Student: The target is a DUF6881 domain-containing protein from Pseudomonadota: MEYIDVEWLHQDSNEPVRLVSELDHRRYEIRKLEFFSGGKVGFASQDRNSPGTELGNAEVPSLTEINESLEFNGISISSQTFEILWAAHAVPAA

The starting nanobody, numbered sequentially along its chain, is: QVQLQESGGGLVQAGGSLRLSCAASGSITDSTAVGWYRQAPGKQREFVAISADELTYYAGSVKGRFTISRDNAKNTVYLQMNSLEPEDTAVYYCNVRLDGKEYWGQGTQVTVSA

Tutor: All structures and binding effects here are computed estimates that only experiments could confirm.

Student: Will the target be bound less tightly after L55→T?

Tutor: Yes, less tightly, by prediction. In the binder's CDR2, L55 rests against target T81 and I84, while threonine reaches only I84. Binder S31 and D53 also lose their hydrogen bonds to target Q80, and Y57 leaves target L85. The shorter, more polar side chain probably supports this loop less well.

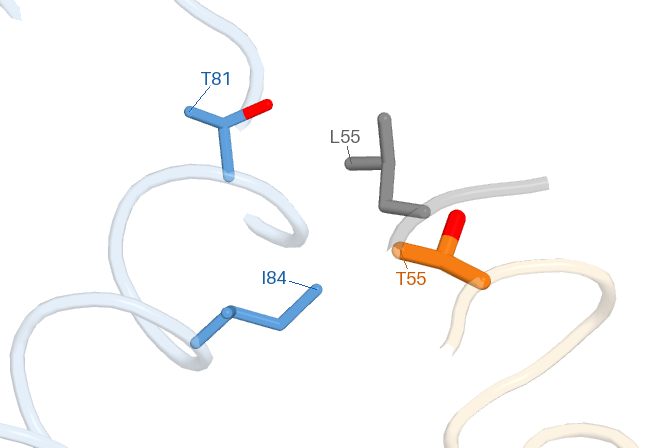
L55→T beside target T81 and I84, with the old side chain gray, the new one orange and target residues blue. Each close-up shows one of several predicted models, with close polar atoms joined by dashes; the text goes by what most predictions agree on, which may be fewer bonds.

Student: Suppose someone swaps in I50→S/Y57→L. Is that an upgrade?

Tutor: No, a large predicted downgrade, with no reliable placement on the target. In CDR2, I50 covers target I84, while Y57 contacts I84, L85 and A88 and hydrogen-bonds to H89. Both replacements are smaller and may leave that helix poorly covered, though their effects can't be separated.

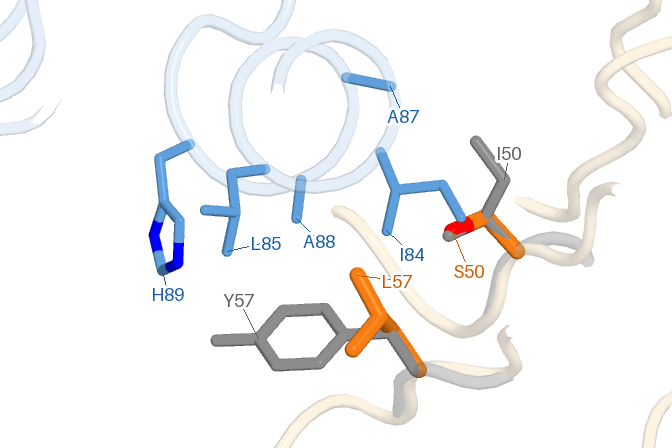
I50→S/Y57→L laid onto the earlier pose, near target I84, L85, A87, A88 and H89.

Student: Would A52→L/R97→F be a step backward?

Tutor: Yes, predicted binding worsens sharply. In the reference, our best design so far, CDR2's A52 only grazes target Q80 and I84, and CDR3's R97 leans on target A87. This candidate adds hydrophobic bulk, removes a charge and has no dependable pose, so the cause is unclear.

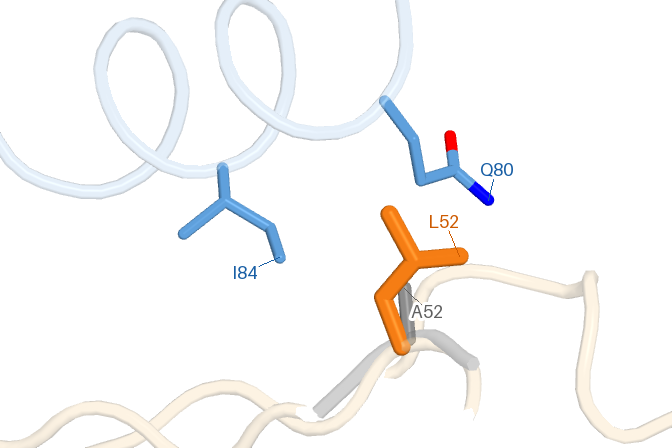
A52→L laid onto the earlier pose, near target Q80 and I84.

Student: Would you expect A52→L alone to loosen the hold?

Tutor: No, it tightens the modelled hold and becomes the reference. Leucine lies against target Q80 and E83, apparently filling space alanine leaves empty. Binder F47 and I50 gain target A87, and R97 forms a salt bridge with E83, although the S31–Q80, Y57–L85 and Y57–H89 contacts go. This implicates R97→F in the previous candidate.

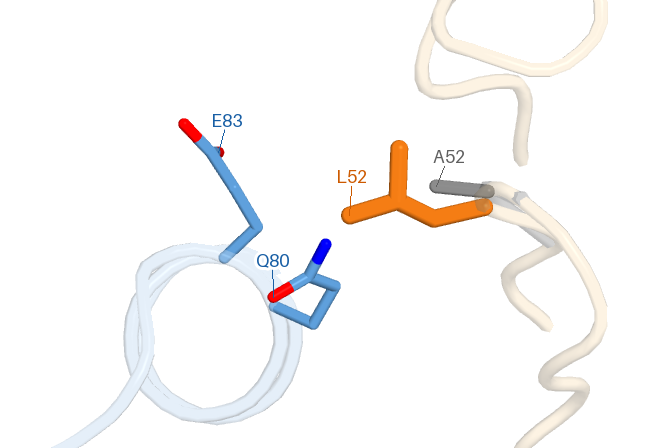
A52→L near target Q80 and E83, with the old binder laid onto the new pose.

Student: True or false: compared with the reference, D53→T changes binding very little.

Tutor: False; predicted binding deteriorates greatly, and the pose becomes uncertain. CDR2's D53 hydrogen-bonds to target Q80. Threonine is polar too, but may not reproduce the carboxylate's geometry or charge.

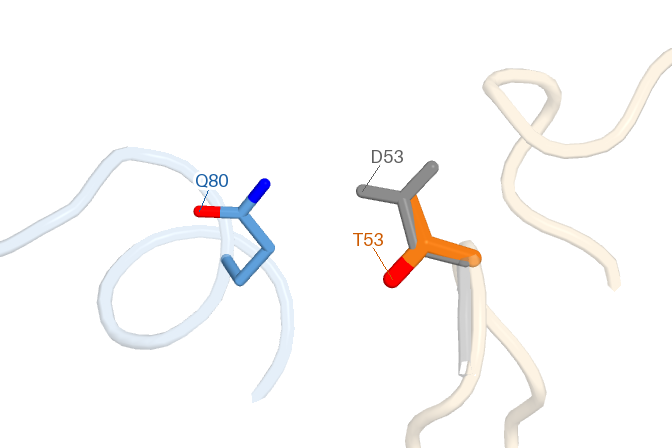
D53→T laid onto the earlier pose, near target Q80.

Student: Will the target be held less tightly after I50→Y?

Tutor: Yes, far less tightly in the prediction. Isoleucine contacts target I84 and A87; tyrosine keeps A87 but trades I84 for E83. The binder shifts, and both L52 and D53 let go of target Q80. The ring seems too bulky here.

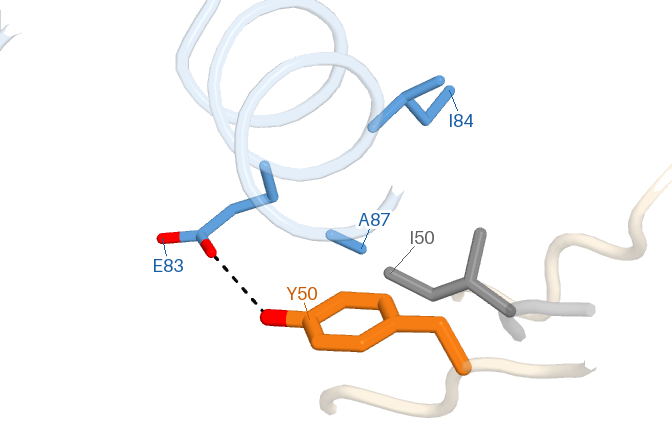
I50→Y beside target E83, I84 and A87.

Student: Suppose we swap in Y57→F. Is that an upgrade?

Tutor: No, a steep computed downgrade, leaving no trustworthy pose. Only a hydroxyl is removed. In this reference Y57 touches target I84 and A88 without bonding to H89, so the contacts don't explain the loss.

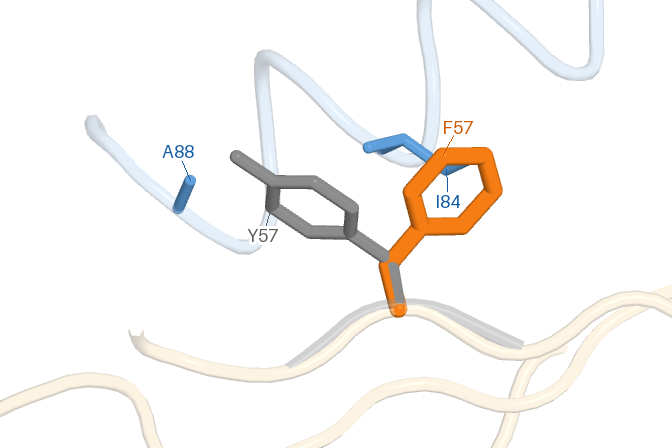
Y57→F laid onto the earlier pose, near target I84 and A88.

Student: Would L52→D be a step backward?

Tutor: Yes, predicted binding worsens. Leucine lies against target Q80 and E83; aspartate hydrogen-bonds to Q80 and touches I84 in a shifted pose. Binder E54 gains target S78 and Q80, and Y57 regains L85, but F47 and I50 lose A87. A negative charge near target E83 may suit this spot less than a hydrocarbon does.

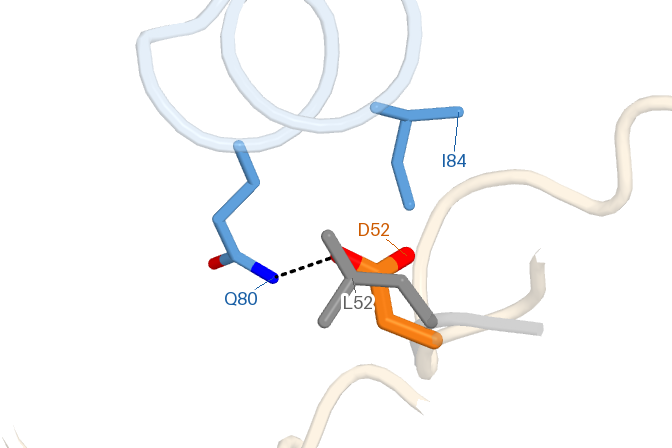
L52→D near target Q80 and I84, with the old binder laid onto the new pose.

Student: Would you expect I50→F/R97→L to loosen the hold?

Tutor: Yes, the modelled hold loosens greatly, and no clear arrangement emerges. Phenylalanine puts a ring where I50 meets target I84 and A87. Leucine removes R97's possible repulsion with target R31, but also its salt bridge to E83. Either substitution could be responsible.

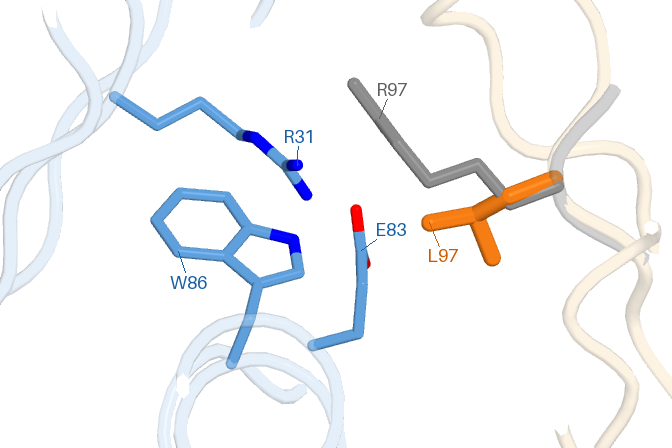
R97→L laid onto the earlier pose, near target R31, E83 and W86.

Student: True or false: D53→K changes binding very little.

Tutor: False; expected binding deteriorates badly, with no credible placement. Lysine reverses the charge and cannot accept a hydrogen bond from target Q80 as aspartate can. Together with the threonine result, this suggests a preference for aspartate in this reference.

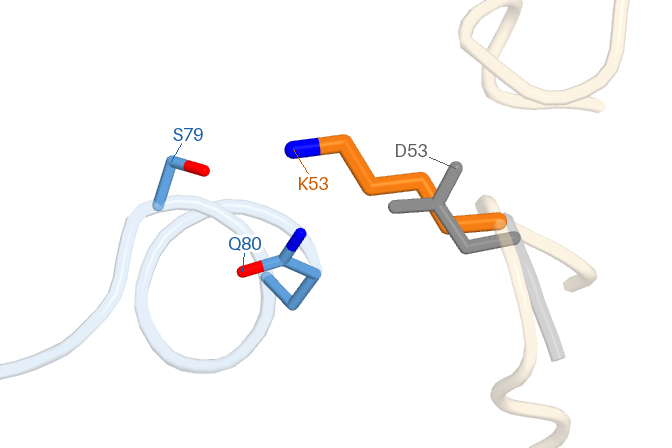
D53→K laid onto the earlier pose, near target S79 and Q80.

Student: Will the target be bound less tightly after I50→L/E102→Q?

Tutor: Yes, much less tightly by prediction, and the pose is unresolved. Leucine moves the side chain's branch point where I50 meets target I84 and A87. CDR3's E102 forms a salt bridge with target R48 and a hydrogen bond to W86, and neutral glutamine cannot keep the bridge. Shape, charge or both could matter.

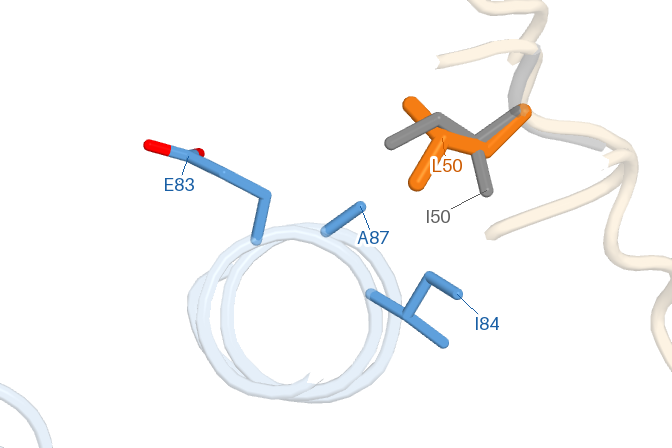
I50→L laid onto the earlier pose, near target E83, I84 and A87.

Student: Suppose someone swaps in L55→Y/R97→Y. Is that an upgrade?

Tutor: No, a major predicted downgrade, without a settled pose. One ring replaces L55 against target I84, and the other replaces the arginine paired with target E83. Crowding or the lost charge might explain it, but neither is isolated.

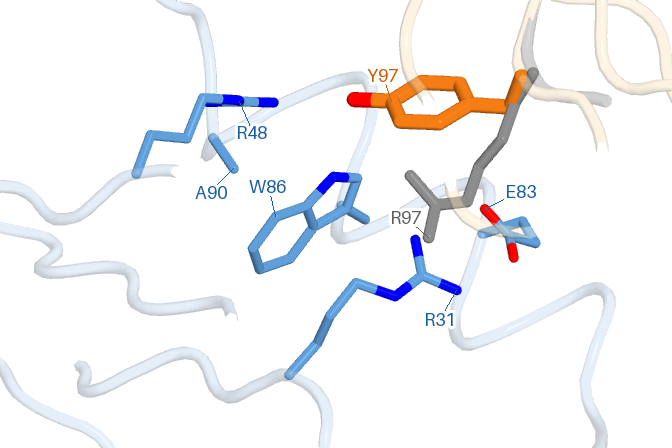
R97→Y laid onto the earlier pose, near target R31, R48, E83, W86 and A90.

Student: Would I50→T be a step backward?

Tutor: No, the prediction is more like standing still, so the reference stays. Threonine keeps isoleucine's contacts with target I84 and A87, while binder R97 gains A87 and a hydrogen bond to E83's backbone. Both isoleucine and threonine branch at the beta carbon, so compact shape may matter more here than hydrophobicity.

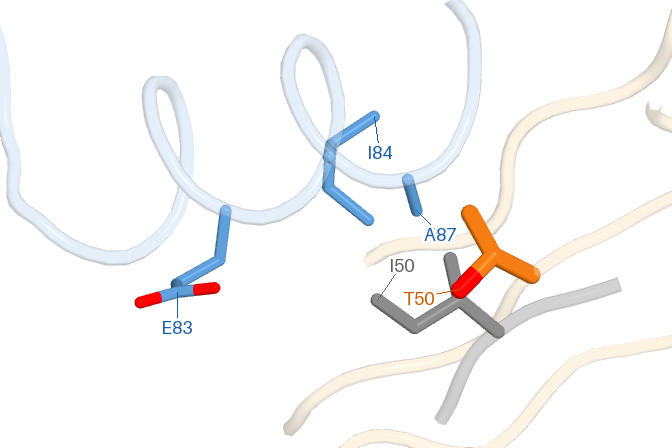
I50→T beside target E83, I84 and A87.

Student: Would you expect A33→L/E54→D to loosen the hold?

Tutor: No, the predicted hold tightens, and this candidate becomes the reference, retaining L52. In CDR1, A33 has no steady contact, whereas leucine reaches target E83 and A87. CDR2's position 54 makes no lasting contact either way. As the pose shifts, binder F47 trades target A87 for H89, I50 adds A88, L52 trades E83 for I84, and D53 loses its bond to Q80. Broader coverage of the helix plausibly helps, but neither substitution can take sole credit.

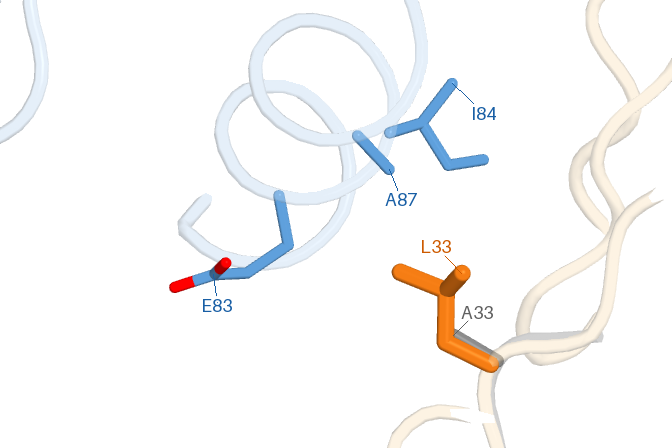
A33→L near target E83, I84 and A87, with the old binder laid onto the new pose.

Student: True or false: L55→I/R97→Y changes binding very little.

Tutor: False; computed binding deteriorates heavily, and the binder's placement is unreliable. L55 now lies against target Q80 and I84, and R97 against A87. Different branching or a rigid ring could spoil those fits. R97 has no salt bridge in this reference, so losing one can't be the explanation.

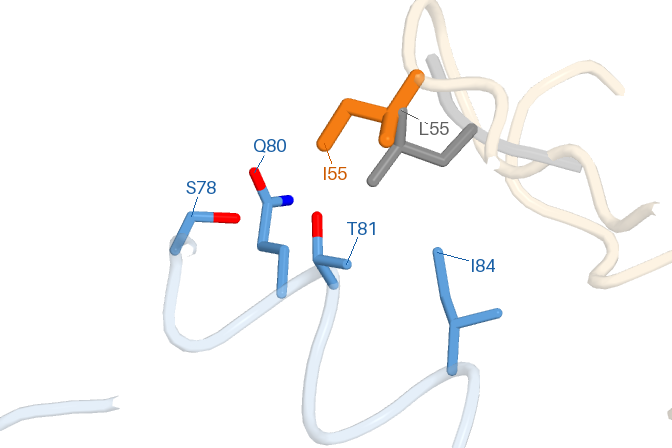
L55→I beside target S78, Q80, T81 and I84.

Student: Will the target be held less tightly after L33→F/R97→H?

Tutor: Yes, far less tightly, according to the prediction. Phenylalanine keeps L33's contact with target A87 but exchanges E83 for I84. Histidine loses R97's contact with A87 and finds no steady partner. The larger residue at 33, the shorter one at 97, or both may be at fault.

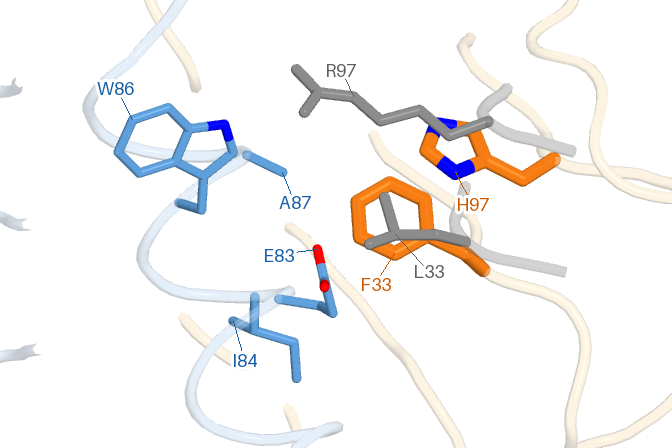
L33→F/R97→H beside target E83, I84, W86 and A87.

Student: Which design comes out best overall?

Tutor: The one carrying A33→L/A52→L/E54→D, predicted to bind far better than the start, with a confidently modelled interface: QVQLQESGGGLVQAGGSLRLSCAASGSITDSTLVGWYRQAPGKQREFVAISLDDLTYYAGSVKGRFTISRDNAKNTVYLQMNSLEPEDTAVYYCNVRLDGKEYWGQGTQVTVSA

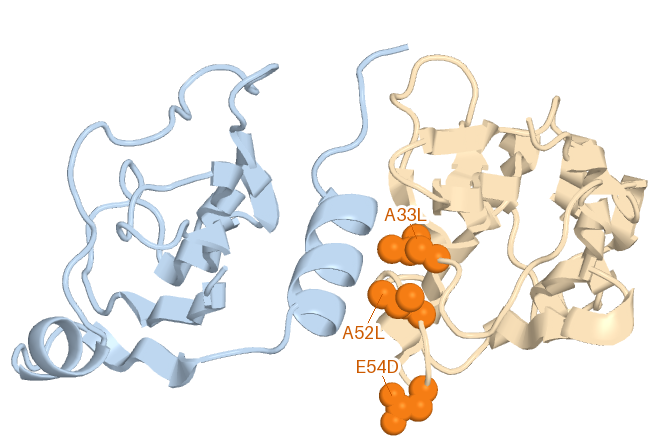
The whole final complex, with the target pale blue, the binder pale orange and side chains that differ from the start as orange spheres.

Student: So what does this target want from a binder?

Tutor: The predictions favor close, largely hydrophobic coverage of its helix from Q80 to H89, especially I84, A87 and A88. On the binder, they favor leucine at 52 and 55 against Q80 and I84, and a compact, beta-branched isoleucine or threonine at 50. Leucine at 33 covers E83 and A87, though its gain comes paired with D54. Y57 spans I84, L85 and A88 and hydrogen-bonds to H89. Framework F47 meets A88 and H89, while Y37 bonds to A87's backbone and touches V91; neither is varied here.

The predictions also favor keeping D53, even though its bond to target Q80 is absent from the best design, and R97, although every replacement there comes with another substitution. They argue against a bulky ring at 50, aspartate at 52, threonine at 55 and removing Y57's hydroxyl.